The target was a DUF1127 domain-containing protein from Rhodobacterales, and the sequence used may represent just one domain of it.

Target sequence: MASITTNTTTRDTFFANLRASVADAFRSAVQMRQYRATVTQLSALSTRELDDLGIARCEIKSVSRTAVYGI

The starting design was an 81-residue minibinder: SRELFEAVAFVIFYRFKRGAPDGYYRPRFRLEGIPVTIELRREGENIEARMFVRGRVHTLRFPADDIERFQRFFAEVLLNA

Folding the sequences together gives this model.
């Protein structure tokens, strides 16, 4: 009664947790690539172009981090 | 380049979402020598983007959770400018 249900539920939970862990790892990798790409592209802008966007060159990493990660 | 334009679009969109409590944001800038004005306005669950480039107006309405559509629009307008 409880043991059969527990065994099936434990296996389903294991695969659900594994799938979520893989998705989290993938999301994290995508975010890191987005962050690096954003930093790279903003760094390639001239100071005038950055100023027009309201970004100091020293702020590029902070702006990119906030855009990609929300913090 | 497309990568640059998409990165700039990403920053513009984020600043609109986080920094425009009245749902309106109208930055003006130059990219690769091209003067650009873009106007973002919140319309419920959608956003209206108007892009003013070389005397032409380009308009997109897109779901607020679909930044990729805005990125493609922004880049396509500038690549064809």
């Amino acid at each position: 009664m409880a043991s059969i249900t527990t065994n099936t539920t434990t296996r389903d939970t294991f695969f659900a947790n594994l799938r979520a862990s893989v998705a989290d790892a993938f999301r994290s990798a995508v975010q890191m690539r987005q962050y690096r790409a954003t930093v790279t592209q903003l760094s390639a802008l001239s100071t005038r172009e950055l100023d027009d966007l309201g970004i100091a060159r020293c702020e590029i990493k902070s702006v990119s981090r906030t855009a990609v990660y929300g913090i | 380049s497309r990568e640059l334009f998409e990165a700039v679009a990403f920053v513009i969109f984020y600043r609109f979402k986080r920094g425009a409590p009245d749902g309106y944001y109208r930055p003006r800038f130059r990219l690769e020598g091209i003067p650009v004005t873009i106007e973002l306005r919140r319309e419920g669950e959608n956003i209206e983007a108007r892009m003013f480039v070389r005397g032409r107006v380009h308009t997109l309405r897109f779901p607020a959770d679909d930044i990729e559509r805005f990125q493609r629009f922004f880049a396509e307008v500038l690549l064809n400018a």

The site was largely helical. The binder's first helix lay against target Gln41 and a nonpolar surface including Leu42, Leu45, Leu53, Val63, Ala67 and Val68, while its first strand and the following loop ran past the target's acidic Asp52 and Glu49. All structures and outcomes here were computed, and none came from an assay.

Each mutant was built on the current lead, the best design up to that point, and compared with it. Mutated residues always belonged to the binder.

## Mutant 1

In the strand, arginine 28 was changed to lysine, phenylalanine 29 to tyrosine and arginine 30 to lysine. Arg28 had grazed target Asp52, Phe29 had rested on Asp52 and Leu53, and Arg30, near target Arg48, had hydrogen-bonded to Asp52 through its backbone.

Against the target, this mutant was predicted to perform worse than the starting design. No reliable pose emerged. Since the charges were preserved, side-chain shape or the added hydroxyl may have mattered.

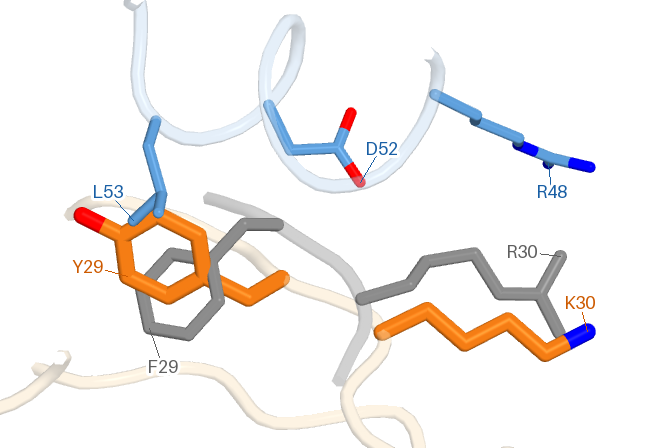
Phenylalanine 29 to tyrosine and arginine 30 to lysine, with old side chains gray, new ones orange and target Arg48, Asp52 and Leu53 blue. Throughout, dashed lines are the polar contacts of just the one model drawn; the text goes by what most predictions agree on, which may be fewer bonds.

## Mutant 2

Alanine 7, which sat in the first helix against target Gln41, was changed to leucine. Put simply, the mutation made the modelled binder stick far less tightly. Its placement was uncertain, but leucine probably needed more room than the closely packed helices allowed.

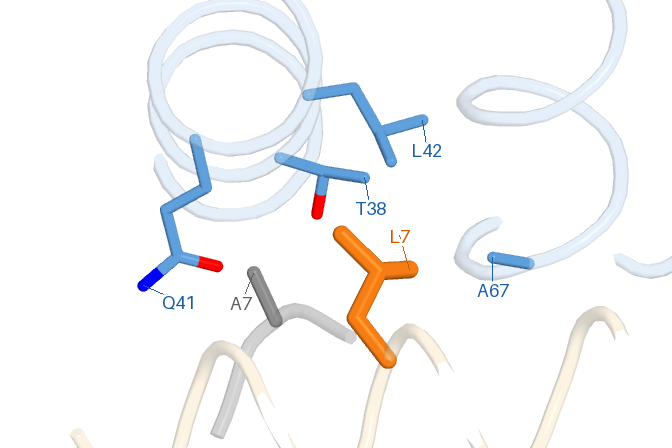
Alanine 7 to leucine, beside target Thr38, Gln41, Leu42 and Ala67.

## Mutant 3

Leucine 4 was changed to glycine, arginine 18 to valine and phenylalanine 29 to tyrosine. On the target, Leu4 had touched Gln41 and Leu45, Arg18 had hydrogen-bonded to the Gly70 backbone, and Phe29 had covered Asp52 and Leu53.

With these mutations included, the binder was expected to underperform the current lead. Its contacts could not be assigned, although glycine generally sacrifices both packing and helix stability.

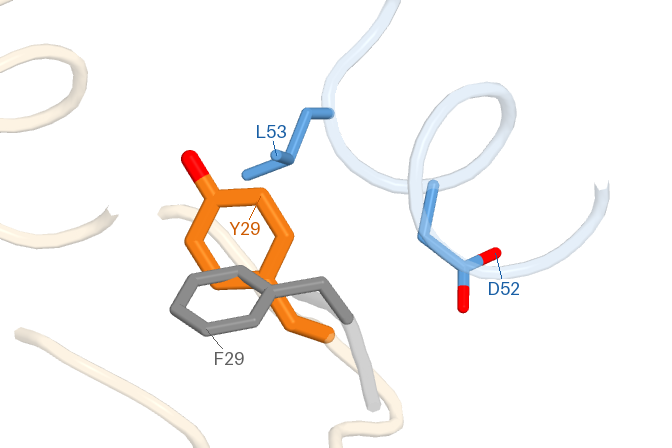
Phenylalanine 29 to tyrosine, beside target Asp52 and Leu53.

## Mutant 4

Phenylalanine 29 was changed to arginine, glutamate 32 to tyrosine and glycine 33 to arginine. Phe29 had lain on target Asp52 and Leu53. In the loop, the Glu32 backbone had bonded to target Glu49, which Gly33 brushed.

This mutant performed far worse than the current lead in the prediction. No pose was dependable, but losing the nonpolar ring over Leu53 may have contributed.

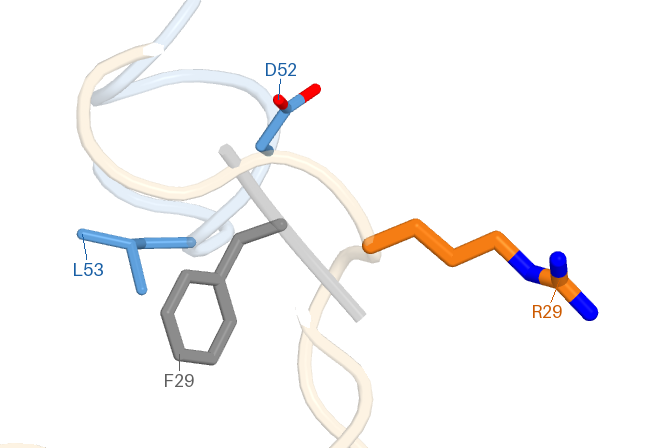
Phenylalanine 29 to arginine, overlaid on the earlier pose with target Asp52 and Leu53.

## Mutant 5

Along the helix, phenylalanine 10 was changed to tryptophan, tyrosine 14 to phenylalanine and arginine 15 to glutamine. The original rings had covered target Thr66, Ala67 and Val68, and Arg15 had hydrogen-bonded to the backbone of target Leu53 and Gly54.

Together, the mutations were predicted to loosen binding. The geometry was unresolved, though the shorter, neutral glutamine might have failed to replace arginine's bonds.

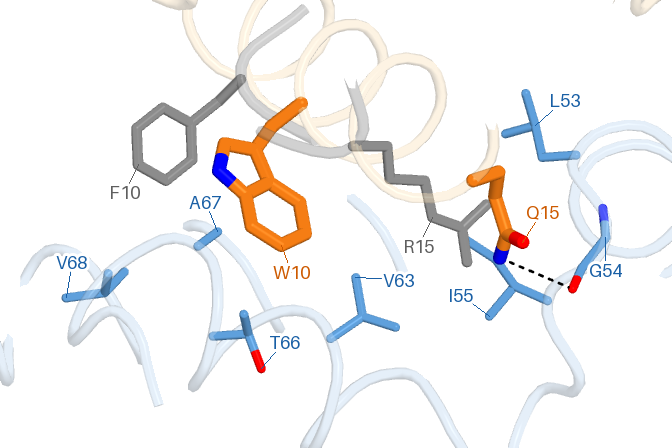
Phenylalanine 10 to tryptophan and arginine 15 to glutamine, with target Leu53, Gly54, Ala67 and Val68.

## Mutant 6

Alanine 7 was changed to glutamine, valine 11 to threonine and arginine 28 to alanine. On the target, Ala7 had met Gln41, Val11 had nestled against Leu42 and Val63, and Arg28 had skimmed Asp52.

Carrying these mutations, the binder was expected to fall far behind the current lead. It found no convincing position. Crowding at 7 and a polar hydroxyl at 11 were both plausible causes.

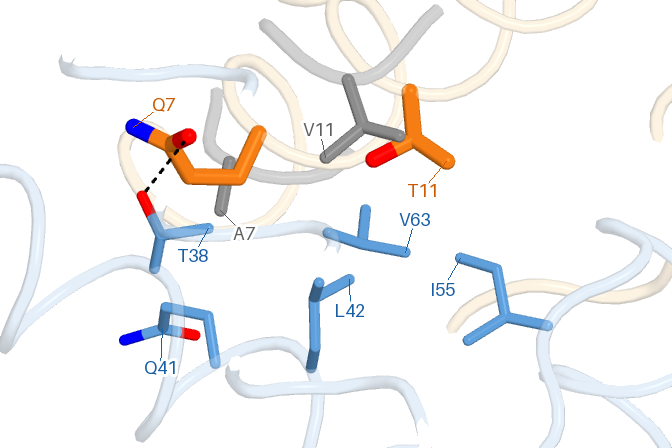
Alanine 7 to glutamine and valine 11 to threonine, near target Gln41, Leu42 and Val63.

## Mutant 7

Valine 11 was changed to tryptophan, tyrosine 14 to asparagine and phenylalanine 29 to glutamine. Their respective target partners had included Val63, Ala67 and Leu53.

Predicted performance against the target was far worse than the current lead's. Without a trustworthy structure, excess bulk at 11 could not be distinguished from lost aromatic packing.

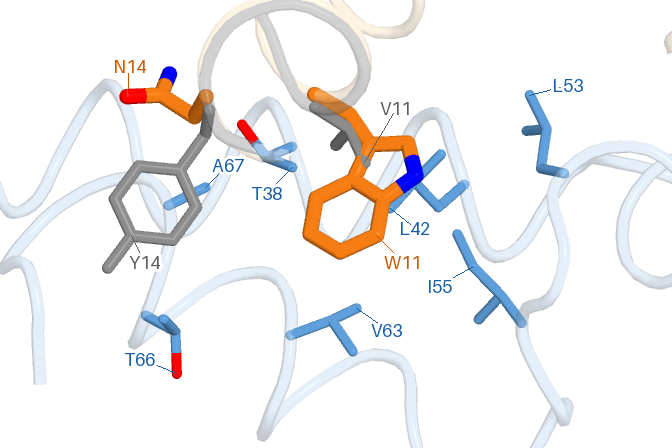
Valine 11 to tryptophan and tyrosine 14 to asparagine, near target Leu42, Val63, Thr66 and Ala67.

## Mutant 8

Valine 11 was changed to methionine, tyrosine 14 to glutamate and arginine 30 to leucine. On the target, Val11 had contacted Leu42 and Val63, Tyr14 had met Thr66 and Ala67, and Arg30 had bonded to Asp52 near Arg48.

In short, the modelled binder held on less tightly. Its pose was doubtful, and any relief of repulsion from Arg48 was apparently outweighed.

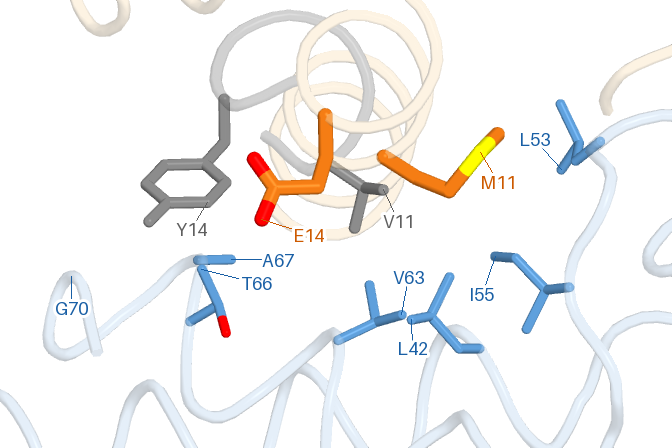
Valine 11 to methionine and tyrosine 14 to glutamate, near target Leu42, Val63, Thr66 and Ala67.

## Mutant 9

Glutamate 3 was changed to tryptophan, phenylalanine 29 to methionine and glutamate 32 to tyrosine. Their respective target contacts had included Gln41, Leu53 and Glu49.

With this set present, the binder was expected to underperform the current lead by a wide margin. No credible pose was available to explain why.

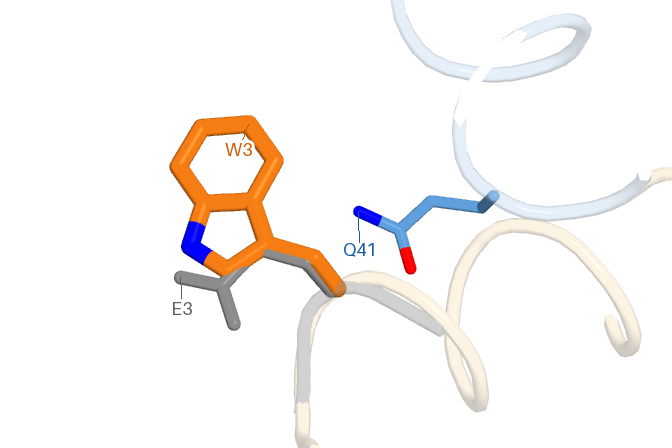
Glutamate 3 to tryptophan, overlaid on the earlier pose with target Gln41.

## Mutant 10

Proline 27, a strand residue with no consistent target contact, was changed to lysine. Against the target, this mutant was predicted to perform better, and it became the current lead.

Lys27 leaned on target Leu53, probably through the hydrocarbon part of its side chain. Removing proline, which restricts the backbone and lacks an amide hydrogen, may also have suited the strand.

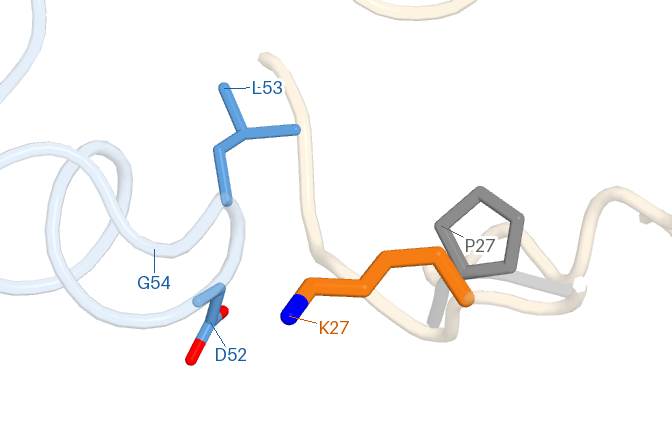
Proline 27 to lysine, beside target Asp52, Leu53 and Gly54.

## Mutant 11

Phenylalanine 10, which now touched target Gln34, Ala67 and Val68, was changed to leucine. Put simply, the mutation tightened predicted binding, and it was carried forward with Lys27.

Leu10 kept the Ala67 and Val68 contacts, and binder Arg18 recovered a hydrogen bond to target Gly70 seen in the starting design. A somewhat smaller nonpolar residue may have let the helix settle better.

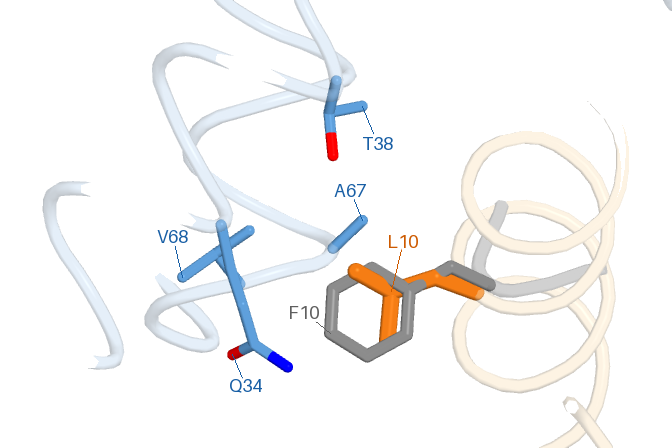
Phenylalanine 10 to leucine, among target Gln34, Thr38, Ala67 and Val68.

## Mutant 12

Leucine 10 was changed to valine, valine 11 to tryptophan and glutamate 32 to phenylalanine. On the target, Leu10 had met Ala67 and Val68, Val11 had met Val63, and Glu32 had bonded to Glu49.

So altered, the binder was expected to trail far behind the current lead. Val10 scarcely reached the target, Phe32 traded the hydrogen bond for packing, and Trp11 spread across target Leu42, Ile55, Glu59, Ile60 and Val63. Other contacts appeared, but target Leu53 lost its bond from binder Arg15 and its packing with Lys27, suggesting that added bulk had displaced useful interactions.

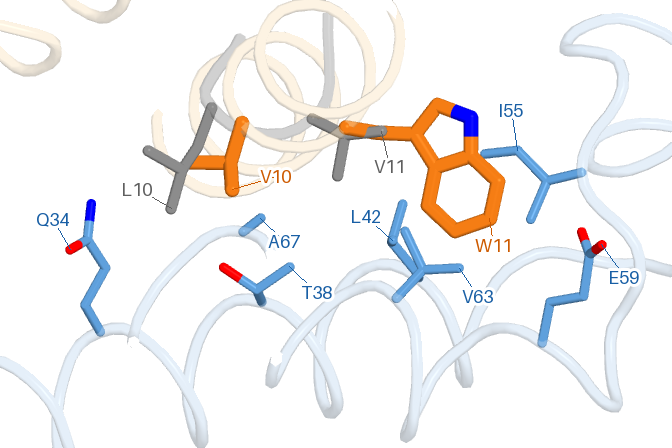
Valine 11 to tryptophan and leucine 10 to valine, near target Leu42, Ile55, Val63 and Ala67.

## Mutant 13

Glutamate 3 was changed to arginine, leucine 10 to valine and arginine 18 to lysine. On the target, Glu3 had touched Gln41, Leu10 had covered Ala67 and Val68, and Arg18 had bonded to Gly70.

Computed performance was far worse than the current lead's. Arg3 still met Gln41, but Val10 and Lys18 made only glancing contact. Valine may have been too short for this position.

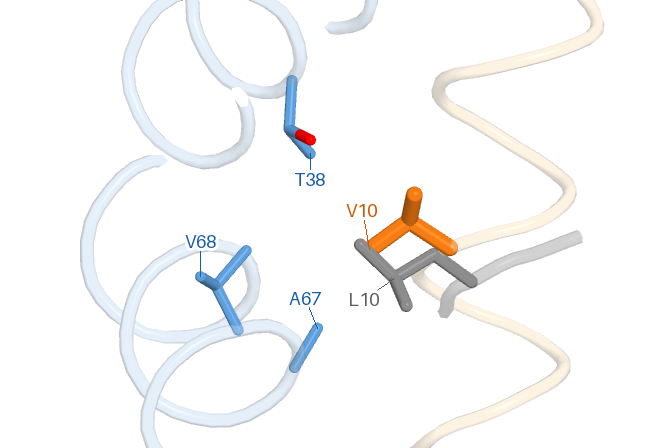
Leucine 10 to valine, near target Thr38, Ala67 and Val68.

## Mutant 14

Glutamate 3 was changed to histidine, alanine 7 to glutamine and phenylalanine 29 to histidine. On the target, Glu3 had adjoined Gln41, Ala7 had fitted against Thr38 and Gln41, and Phe29 had covered Asp52 and Leu53.

These mutations left the binder sticking far less tightly in the prediction. The pose was unreliable, but the result again fitted a shortage of space at 7.

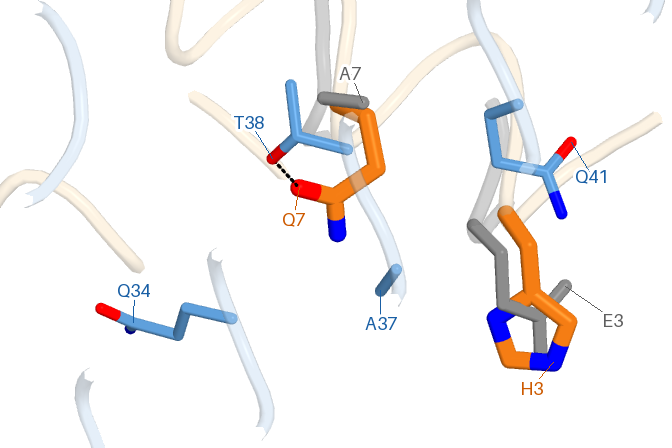
Alanine 7 to glutamine and glutamate 3 to histidine, near target Gln34, Ala37, Thr38 and Gln41.

## Mutant 15

Leucine 10 was changed to valine, arginine 28 to histidine and arginine 30 to histidine. Leu10 had rested on target Ala67 and Val68, while Arg28 had grazed target Asp52 and the Arg30 backbone had bonded to it.

With these included, the binder was expected to underperform the current lead greatly. His28 remained peripheral, His30 added a hydrogen bond to Asp52, and binder Val11 reached target Leu42, but Val10 lost Val68. Valine at 10 was again suspect, although never tested alone.

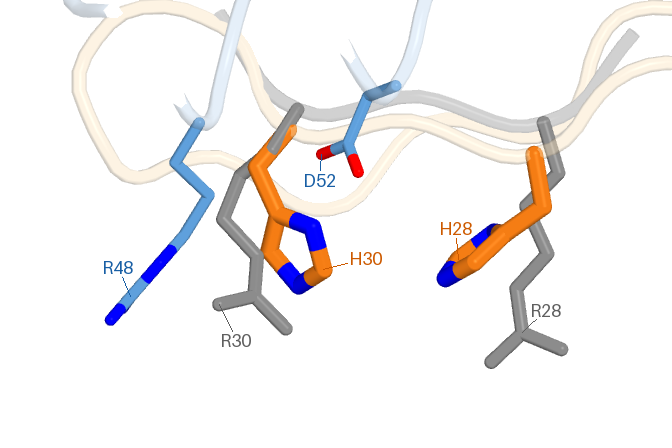
Arginine 30 to histidine and arginine 28 to histidine, beside target Arg48 and Asp52.

## Mutant 16

Arginine 18, which reached from the helix to the backbone of target Gly70, was changed to asparagine. Against the target, the mutant was predicted to perform on par with the current lead, which was retained. Asn18 lost the hydrogen bond and only brushed target Thr66, implying that the bond contributed little.

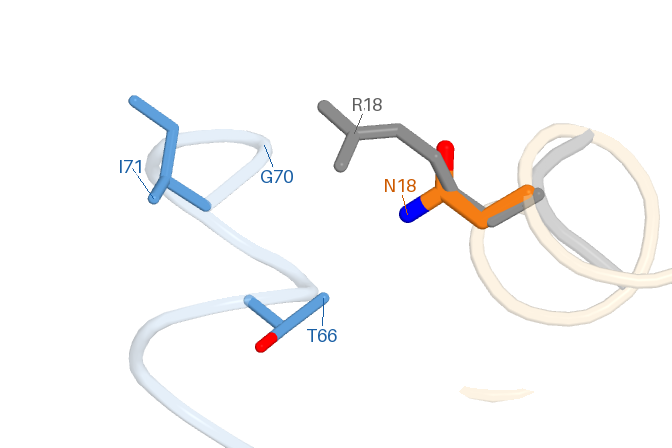
Arginine 18 to asparagine, near target Thr66, Gly70 and Ile71.

## Mutant 17

Valine 11 was changed to tryptophan, arginine 18 to tyrosine and phenylalanine 29 to methionine. On the target, Val11 had touched Val63, Arg18 had bonded to Gly70, and Phe29 had covered Asp52 and Leu53.

Put simply, predicted binding became far weaker. Trp11 contacted target Leu53, Ile55 and Val63, Tyr18 found no lasting partner, and Met29 kept only Leu53. Binder Arg15 lost its bonds to target Leu53 and Gly54, so tryptophan may again have disturbed its neighbour on the helix.

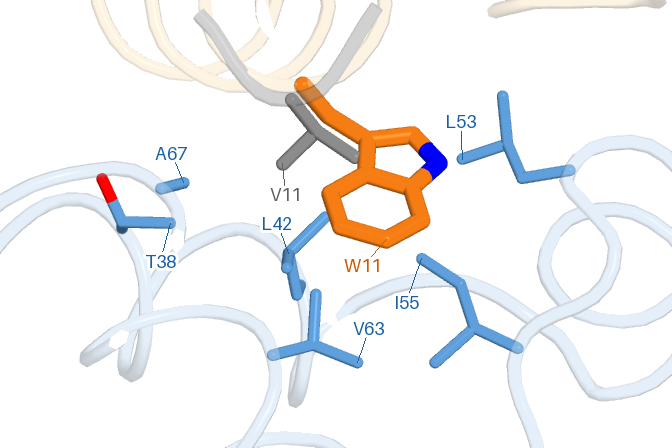
Valine 11 to tryptophan, among target Leu42, Leu53, Ile55 and Val63.

## Mutant 18

In the helix, phenylalanine 5 was changed to tyrosine, tyrosine 14 to serine and arginine 18 to histidine. Phe5 had lacked a regular target partner, Tyr14 had touched target Ala67, and Arg18 had bonded to target Gly70.

With these mutations included, the binder was expected to outbind the current lead, and all were kept. Tyr5 remained outside the interface, Ser14 still met Ala67, and His18 only skimmed target Thr66 and Gly70. These contacts did not explain the gain, and no single mutation could be credited.

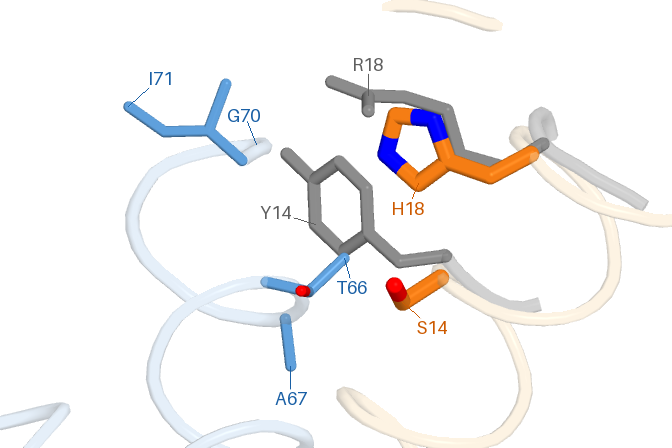
Tyrosine 14 to serine and arginine 18 to histidine, near target Thr66, Ala67, Gly70 and Ile71.

## What the target wanted from a binder

Mutant 18 was the best design overall, with a confidently modelled interface and far better predicted binding than the start. It carried the new residues Tyr5, Leu10, Ser14, His18 and Lys27.

Final sequence: SRELYEAVALVIFSRFKHGAPDGYYRKRFRLEGIPVTIELRREGENIEARMFVRGRVHTLRFPADDIERFQRFFAEVLLNA

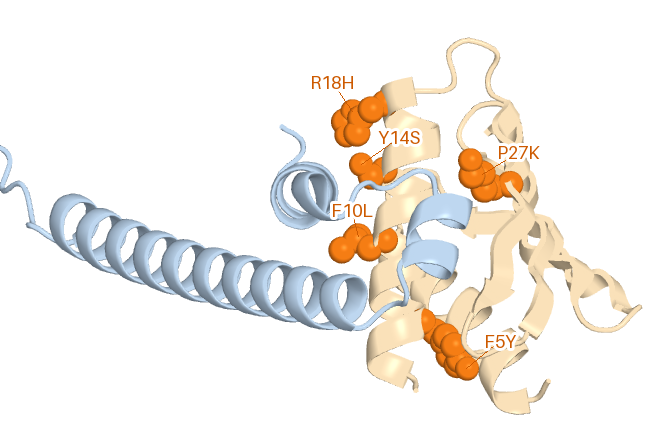
The final complex, with the target pale blue, the binder pale orange and side chains that differ from the start shown as orange spheres.

The predictions favored a helix with a nonpolar face of well-matched side chains. Small Ala7 fitted against target Thr38 and Gln41, medium-sized Leu10 against Ala67, and compact Val11 against Leu42 and Val63. Binder Leu4 and Val8 extended this face to target Leu45 and Leu53. At its edges, binder Glu3 hydrogen-bonded to target Gln41, and the long Arg15 to the backbone of target Leu53 and Gly54. Neither a ring at 14 nor arginine at 18 appeared necessary.

In the strand, the predictions favored lysine over proline at 27 and retained phenylalanine at 29, both against target Leu53. The backbones of binder Arg30 and Glu32 bonded to target Asp52 and Glu49.

The clearest thing to avoid was added bulk at 7. Tryptophan at 11, valine at 10 and replacements of Phe29 were also disfavored, although only ever tested alongside other mutations. Overall, the predictions favored side chains that fitted the available space and left the Arg15 hydrogen bonds intact.